# Editing an antibody Fv against a DUF3887 protein

The target is a DUF3887 domain-containing protein from Methanolinea sp. SDB.

Target sequence, possibly a single domain: MIAFADPVTDNLMQGFSENNYTLYSRDFSVQMREGLDESVFEENRAMILSKIGPYVSRGDPVVTESGEYLIVRYPGEFVQEKDVEIRVVFRKGDDSHQVYGLWFNSPKLRS

Starting heavy (HC) and light (LC) variable domains, each numbered sequentially: VH: EVQLQESGPSLVKPSQTLSLTCSVTGDSITRNYWSWIRKFPGNKLEYMGYINYSGKADYHPSLKSRISITRDTSKNQYYLQLNSVTTEDTATYYCASDAGDVWGAGTTVTVSS VL: DIVLTQSPATLSVTPGDSVSLSCRASQSVQLFLHWYQQKSHESPRLLIKYATSLESGIPSRFSGSGSGTDFTLSINSVETEDFGMYFCQQDFMLLQTFGGGTKLEIK

Nothing here has been assayed: all structures and effects on binding are a model's predictions.

## The light chain and the target's strands

The starting design is our first template, meaning the best design so far, and it stays in place until a variant improves on it. We begin with LC F32W and LC L94F. LC Phe32 lies against target Arg87, Val89 and Gly101, and LC Leu94 against target Asn105. For this variant, we'd expect binding to be weaker than the template's. The model cannot place it reliably, so its contacts are unknown. Both side chains grow, and either might crowd the strands.

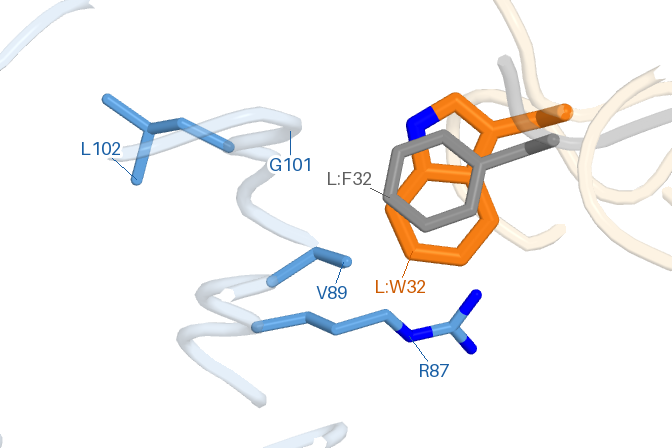
LC F32W overlaid on the template's pose near target Arg87, Val89 and Gly101, with the old side chain gray, the new one orange and target residues blue. Throughout, dashed lines are the polar contacts of just the one model drawn; the description keeps to bonds found in a majority of the models.

Next come LC S53G and LC D91Y. LC Ser53 hydrogen-bonds to target Glu68 and touches Tyr69, while LC Asp91 holds target Arg87 through a salt bridge and a backbone hydrogen bond. Engineered into the template, these edits are predicted to loosen binding sharply. No dependable complex emerges. Glycine lacks the hydroxyl and tyrosine lacks the charge, so either loss could matter.

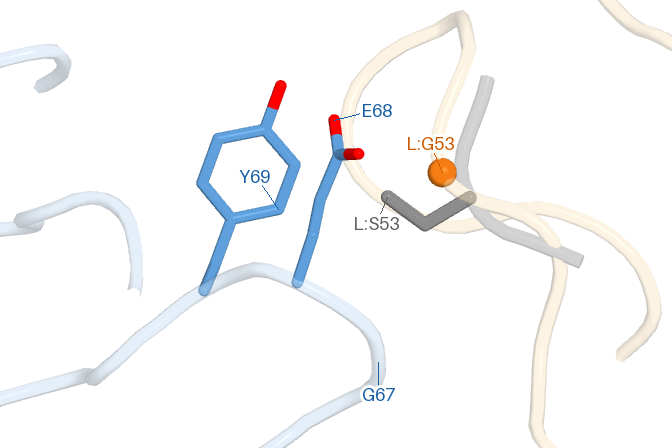
LC S53G beside target Gly67, Glu68 and Tyr69.

LC Q30L and LC E55I make two polar positions hydrophobic. LC Gln30 rests on target Met32 and hydrogen-bonds to the backbone of Leu102; LC Glu55 only grazes target Ser66 and Gly67. Following these edits, predicted binding is reduced. The docking is uncertain, but leucine's side chain cannot replace the glutamine's hydrogen bond, which may contribute.

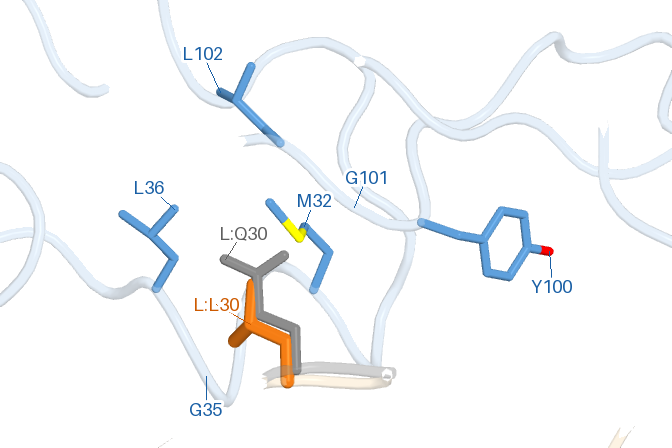
LC Q30L overlaid on the template's pose near target Met32, Leu36 and Leu102.

## The heavy chain near target Arg110

HC D58L and HC D98S each remove an acid. HC Asp58 touches target Pro107 and forms a salt bridge with Arg110, whereas HC Asp98 has no persistent partner on the target. In terms of predicted binding, the pair makes the binder far inferior to the template. With no trustworthy structure, the cause stays open. The lost salt bridge is one candidate, and a change in the shape of CDR-H3 is another.

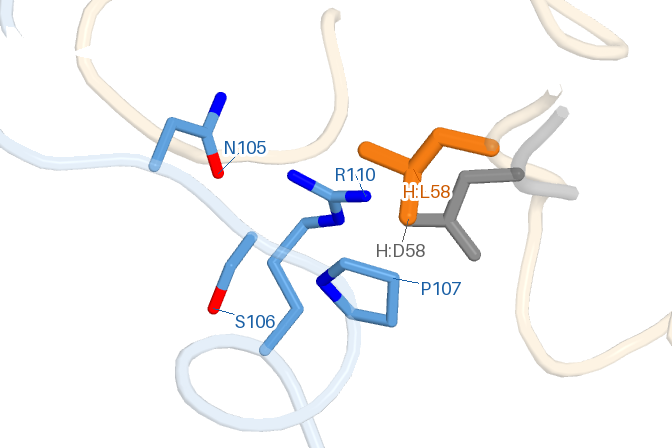
HC D58L overlaid on the template's pose near target Pro107 and Arg110.

HC D58W replaces the same salt-bridging aspartate, this time alongside LC Q30T, which shortens the glutamine that reaches target Met32 and Leu102. For this variant, we'd expect weaker binding than the template's. Its placement is again unresolved. Each edit removes a polar side-chain link, though we cannot apportion the cost.

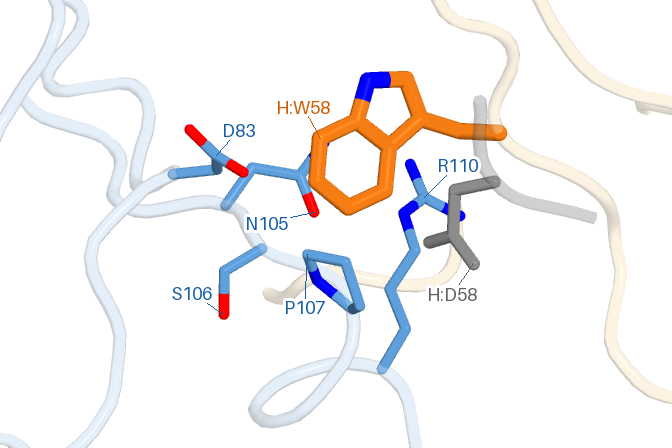
HC D58W near target Asp83, Pro107 and Arg110.

## CDR-L3 around target Trp103

LC F92A and LC M93Q change neighbouring hydrophobic residues. Both LC Phe92 and LC Met93 lean on target Trp103, and the methionine also meets Arg110. Built into the template, the two edits are predicted to tighten binding.

LC Ala92 and Gln93 still touch the tryptophan, and the alanine's backbone now hydrogen-bonds to target Arg87, Trp103 and Asn105. LC Ile2, Gln30 and Phe32 also close in on target Trp103. Removing bulk plausibly lets the loop sit nearer the strands, although neither edit is tested alone. This variant becomes the template.

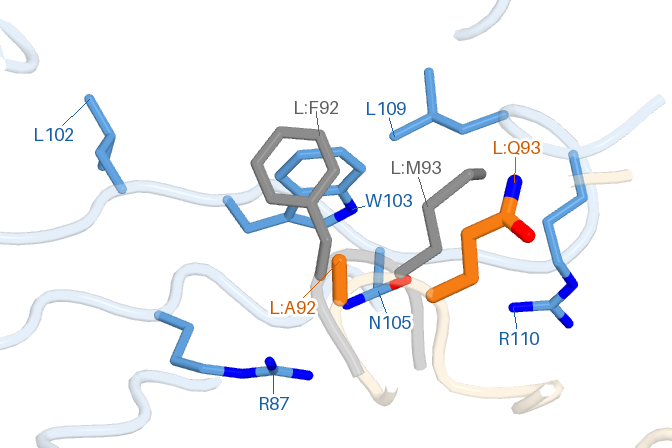
LC F92A and M93Q among target Arg87, Trp103, Asn105 and Arg110.

The next variant combines HC Y53R with LC L94Y. HC Tyr53 touches target Val62. LC Leu94 now contacts target Glu85 and Asn105, with a backbone hydrogen bond to the latter. With these edits, computed binding is reduced.

HC Arg53 keeps the valine contact. LC Tyr94 keeps the backbone bond but leaves target Glu85 for Ser106, Pro107 and Arg110. LC Ser53 gains a bond to the backbone of target Ser66, yet LC Ile2 loses target Trp103 and LC Ala92 loses its bond to target Arg87. The larger ring may be pulling CDR-L3 out of its close fit.

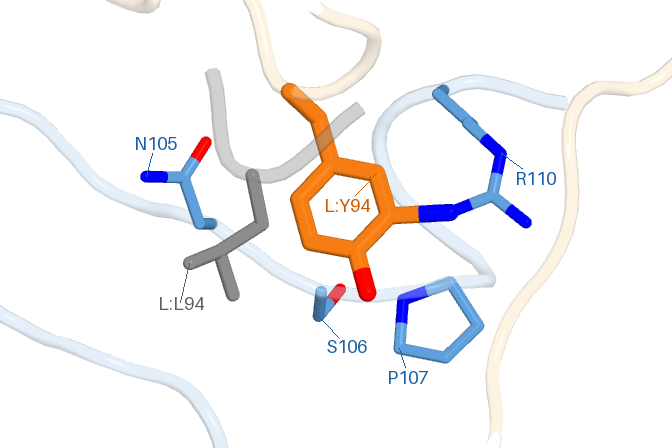
LC L94Y near target Asn105, Ser106, Pro107 and Arg110, with the old binder overlaid on the new pose.

LC L94F returns, now with LC L95V. The first leucine sits by target Glu85 and Asn105, the second against Arg110. As far as binding goes, the pair is expected to leave the binder far inferior to the template. The model settles on no clear arrangement. Aromatic residues at LC 94 have repeatedly accompanied losses, which suggests a poor fit, but always with a second edit present.

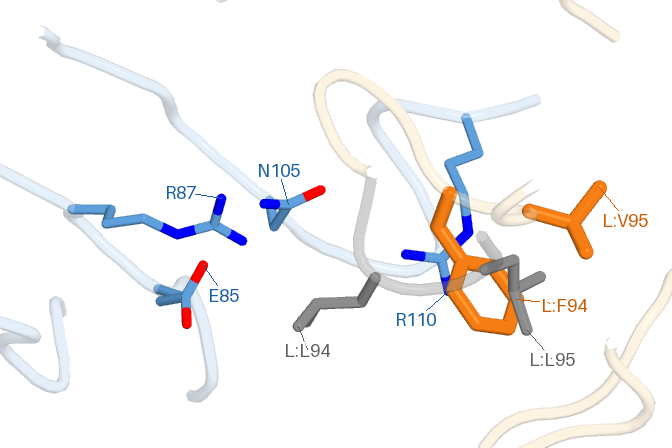
LC L94F and L95V overlaid on the template's pose near target Glu85, Asn105 and Arg110.

## Around the rim of the interface

HC N32D and HC K56Q both make the heavy chain more negative. HC Asn32 brushes target Arg73, and HC Lys56 now forms a salt bridge with target Asp83. Here we'd expect much weaker binding than the template's. An acid near an arginine looks attractive and a lost salt bridge looks costly, but without a credible complex neither effect can be confirmed.

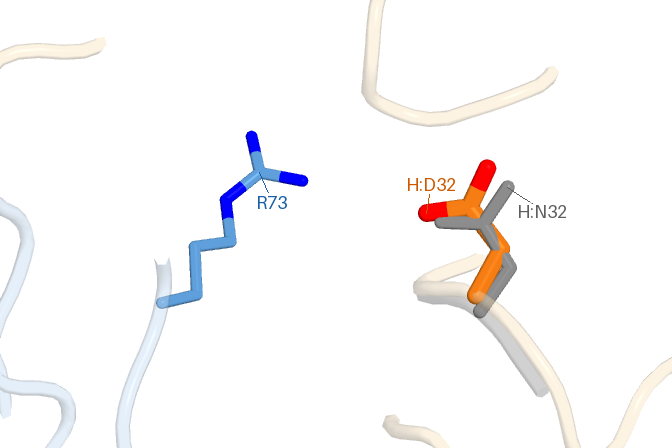
HC N32D overlaid on the template's pose beside target Arg73.

LC S53A comes with LC L95F. In this template LC Ser53 only skims target Gly67 and Glu68, while LC Leu95 rests against target Arg110. Introduced together, the edits are predicted to loosen binding greatly. The binding mode is undetermined. The serine's hydroxyl may matter more than its light contact implies, or phenylalanine may not fit the leucine's space.

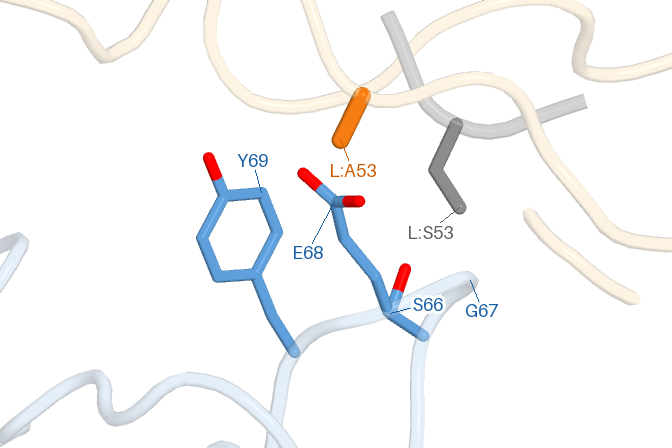
LC S53A beside target Ser66, Gly67, Glu68 and Tyr69.

LC L31M and LC L95P replace two leucines. LC Leu31 nestles among target Tyr69, Val89 and Tyr100, and LC Leu95 is again the contact with target Arg110. Following these edits, predicted binding falls steeply. There is no reliable structure to inspect. Methionine is a mild substitution, whereas proline restricts the backbone and could distort CDR-L3.

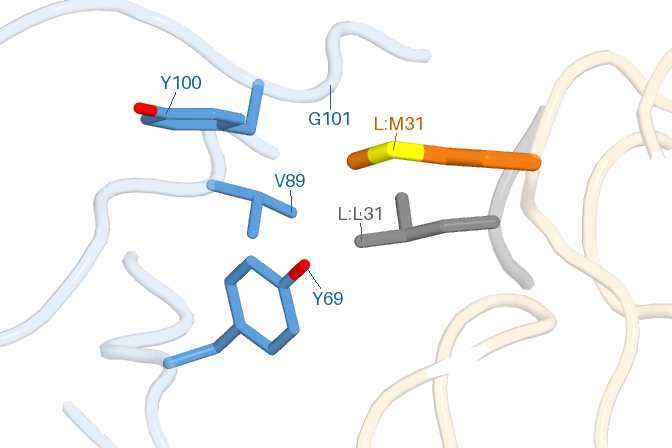
LC L31M near target Tyr69, Val89, Tyr100 and Gly101.

LC S53L and LC Q93V put hydrophobic groups in place of the serine by target Gly67 and Glu68 and the glutamine on target Trp103. In terms of modelled binding, they make the binder far inferior to the template. Its position on the target is unclear. Leucine is an awkward neighbour for a glutamate, and valine branches close to the loop's backbone, so either could be responsible.

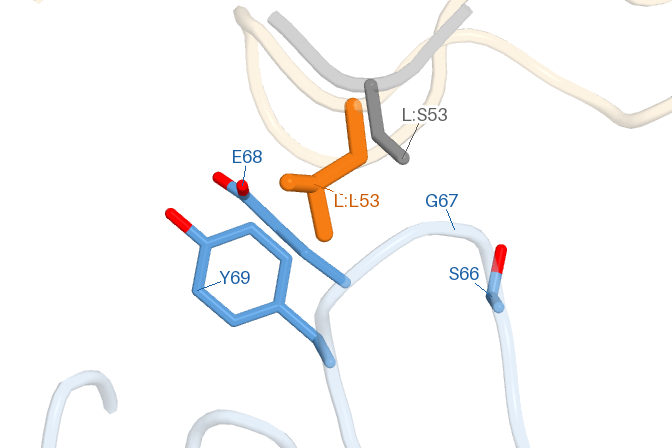
LC S53L overlaid on the template's pose near target Ser66, Gly67, Glu68 and Tyr69.

## CDR-L3 along target Glu85 and Arg87

LC L31M appears again, paired with LC L94N. LC Leu31 contacts target Tyr69, Val89 and Tyr100; LC Leu94 contacts target Glu85 and Asn105. For this variant, we'd expect binding to be stronger than the template's.

LC Met31 retains only target Tyr69. LC Asn94 keeps the backbone bond to target Asn105 and adds hydrogen bonds to Glu85 and Arg87. Elsewhere, LC Lys49 bonds to target Ser66, LC Ser53 bonds to target Glu68, and LC Gln93 reaches target Arg110. A small amide that both donates and accepts hydrogen bonds probably suits this charged patch better than leucine, though its share of the gain is not isolated. Methionine's presence here also points suspicion at proline in the earlier pairing. Both edits enter the template.

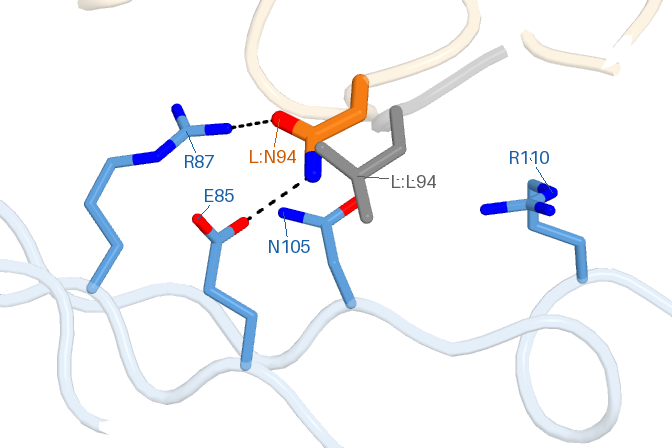
LC L94N among target Glu85, Arg87, Asn105 and Arg110.

LC A92I and LC Q93E follow. LC Ala92 touches target Trp103 and makes backbone bonds to Arg87, Trp103 and Asn105, while LC Gln93 lies against target Arg110. Engineered into the template, the pair is predicted to loosen binding substantially.

Both new residues touch target Trp103, but LC Ile92 keeps only the bond to target Arg87, and LC Glu93 forms no salt bridge with target Arg110. LC Gln30 loses target Trp103, LC Phe32 loses target Arg87, and LC Asn94 loses its backbone bond to target Asn105. Renewed bulk at LC 92 likely props the loop away from the strands.

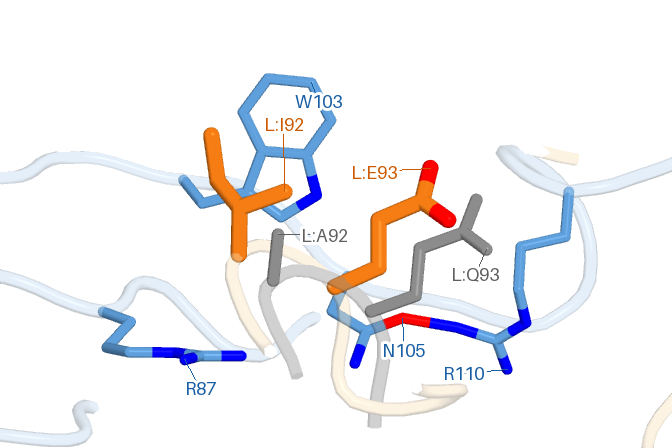
LC A92I and Q93E near target Arg87, Trp103, Asn105 and Arg110.

## Across both chains' loops

HC K56H and LC T52H introduce two histidines. HC Lys56 forms the salt bridge with target Asp83, and LC Thr52 makes no lasting contact. Following these edits, predicted binding is enhanced.

HC His56 has no regular partner, while LC His52 meets Gln31 on a target helix. HC Asn32 and Asp101 gain hydrogen bonds to the backbones of target Glu65 and Gly67, and the backbone of HC Asp98 bonds to target Ser66. In exchange, HC Tyr33 loses a bond to target Glu85, HC Asp58 its bridge to target Arg110, and LC Met31 its contact with target Tyr69. The new hold on target residues 65–67 appears to outweigh these losses, so neither salt bridge seems essential. Both histidines are carried forward.

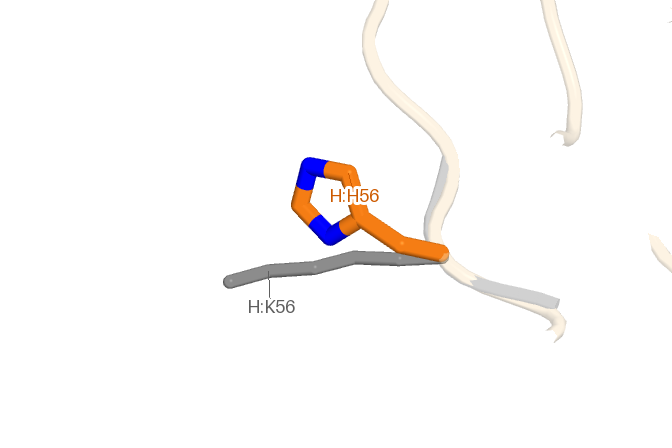
HC K56H, with the old binder overlaid on the new pose and no target residue near enough to draw.

Next are HC Y33I and LC A92P. HC Tyr33 rests on target Arg73, and LC Ala92 touches target Trp103 while bonding through its backbone to Arg87 and Trp103. For binding, these edits are expected to make the design far inferior to the template. The model finds no convincing placement. Proline has no backbone NH to donate, and isoleucine offers the arginine no aromatic face; both are plausible costs.

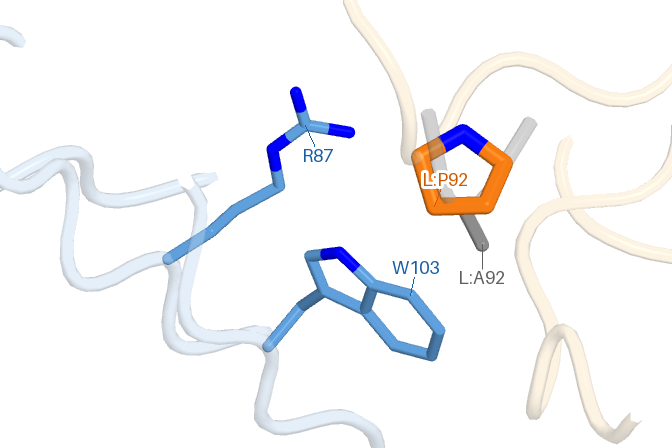
LC A92P beside target Arg87 and Trp103.

LC S56G accompanies LC D91E. LC Ser56 sits at the fringe of target Glu68, and LC Asp91 makes a backbone bond to target Arg87. For this variant, we'd expect weaker binding than the template's.

LC Gly56 drops out of contact, while LC Glu91 keeps the backbone bond and reaches target Arg73 for a salt bridge. The binder shifts, restoring the HC Tyr33 and Asp58 links to target Glu85 and Arg110 and the LC Ile2 contact with target Trp103. However, the heavy chain's bonds to target Glu65, Ser66 and Gly67 vanish. This roughly reverses the exchange seen with the histidines, again suggesting that those bonds are worth more.

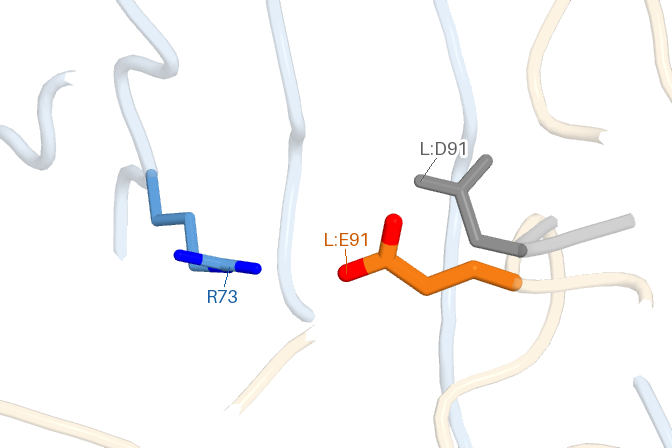
LC D91E beside target Arg73.

LC V29F and LC Q30M alter CDR-L1, where LC Val29 grazes target Trp103 and LC Gln30 lies against it. Placed in the template, they are predicted to loosen binding markedly.

Both new side chains contact target Trp103, and LC Met30 also reaches target Leu36. The hydrogen bond to target Ser66 passes from HC Asp98 to HC Asp101. These contacts do not explain so large a decline.

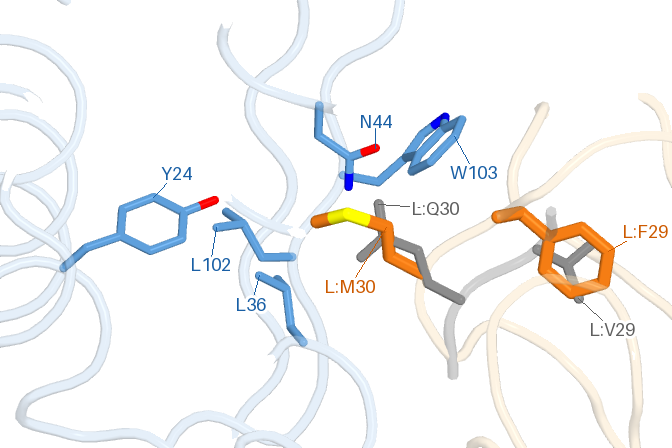
LC V29F and Q30M near target Leu36, Leu102 and Trp103.

## What the target asks of a binder

The best design is the template with both histidines. It carries HC K56H and LC L31M, T52H, F92A, M93Q and L94N, has a confidently modelled interface, and is predicted to bind far better than the start.

Final sequences: VH: EVQLQESGPSLVKPSQTLSLTCSVTGDSITRNYWSWIRKFPGNKLEYMGYINYSGHADYHPSLKSRISITRDTSKNQYYLQLNSVTTEDTATYYCASDAGDVWGAGTTVTVSS VL: DIVLTQSPATLSVTPGDSVSLSCRASQSVQMFLHWYQQKSHESPRLLIKYAHSLESGIPSRFSGSGSGTDFTLSINSVETEDFGMYFCQQDAQNLQTFGGGTKLEIK

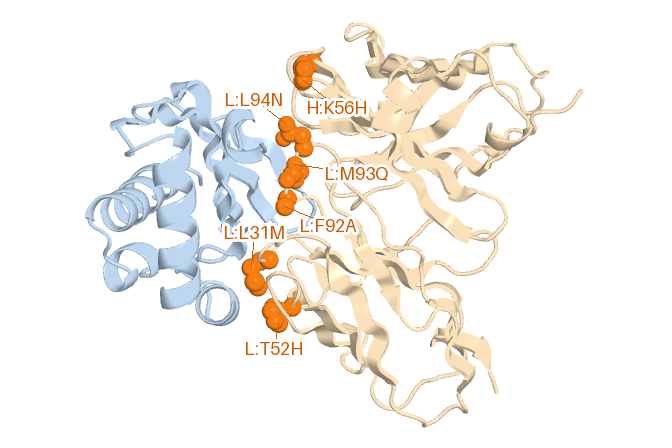
The final complex, with the target pale blue, the binder pale orange and side chains that differ from the start as orange spheres.

The predictions favor a close fit around target Arg87 and Trp103. That means aromatic LC Phe32 across the strands, LC Gln30 against the tryptophan, and LC Asp91 and small Ala92 supplying backbone hydrogen bonds. Neutral amides fare best at LC 93 and 94, although the hydrogen bonds of LC Asn94 are not evident in the final model. LC Leu95 is best left beside them.

They also favor polar partners along target residues 65–69: HC Asn32, Asp98 and Asp101, with LC Lys49 and Ser53. LC Tyr50 covers target Tyr69 and Val89, HC Tyr33 and Asp98 engage target Arg73, and LC Met31 and His52 meet the helix at target Gln31. LC Glu55 remains close to the like-charged target Glu68, a possible weak spot.

Since every edit comes in a pair, the warnings are provisional. The predictions disfavor bulk or proline at LC 92, aromatic rings at LC 94, replacing LC Gln30, Ser53 or Leu95, and gaining salt bridges at the expense of the heavy chain's hydrogen bonds to target Glu65, Ser66 and Gly67.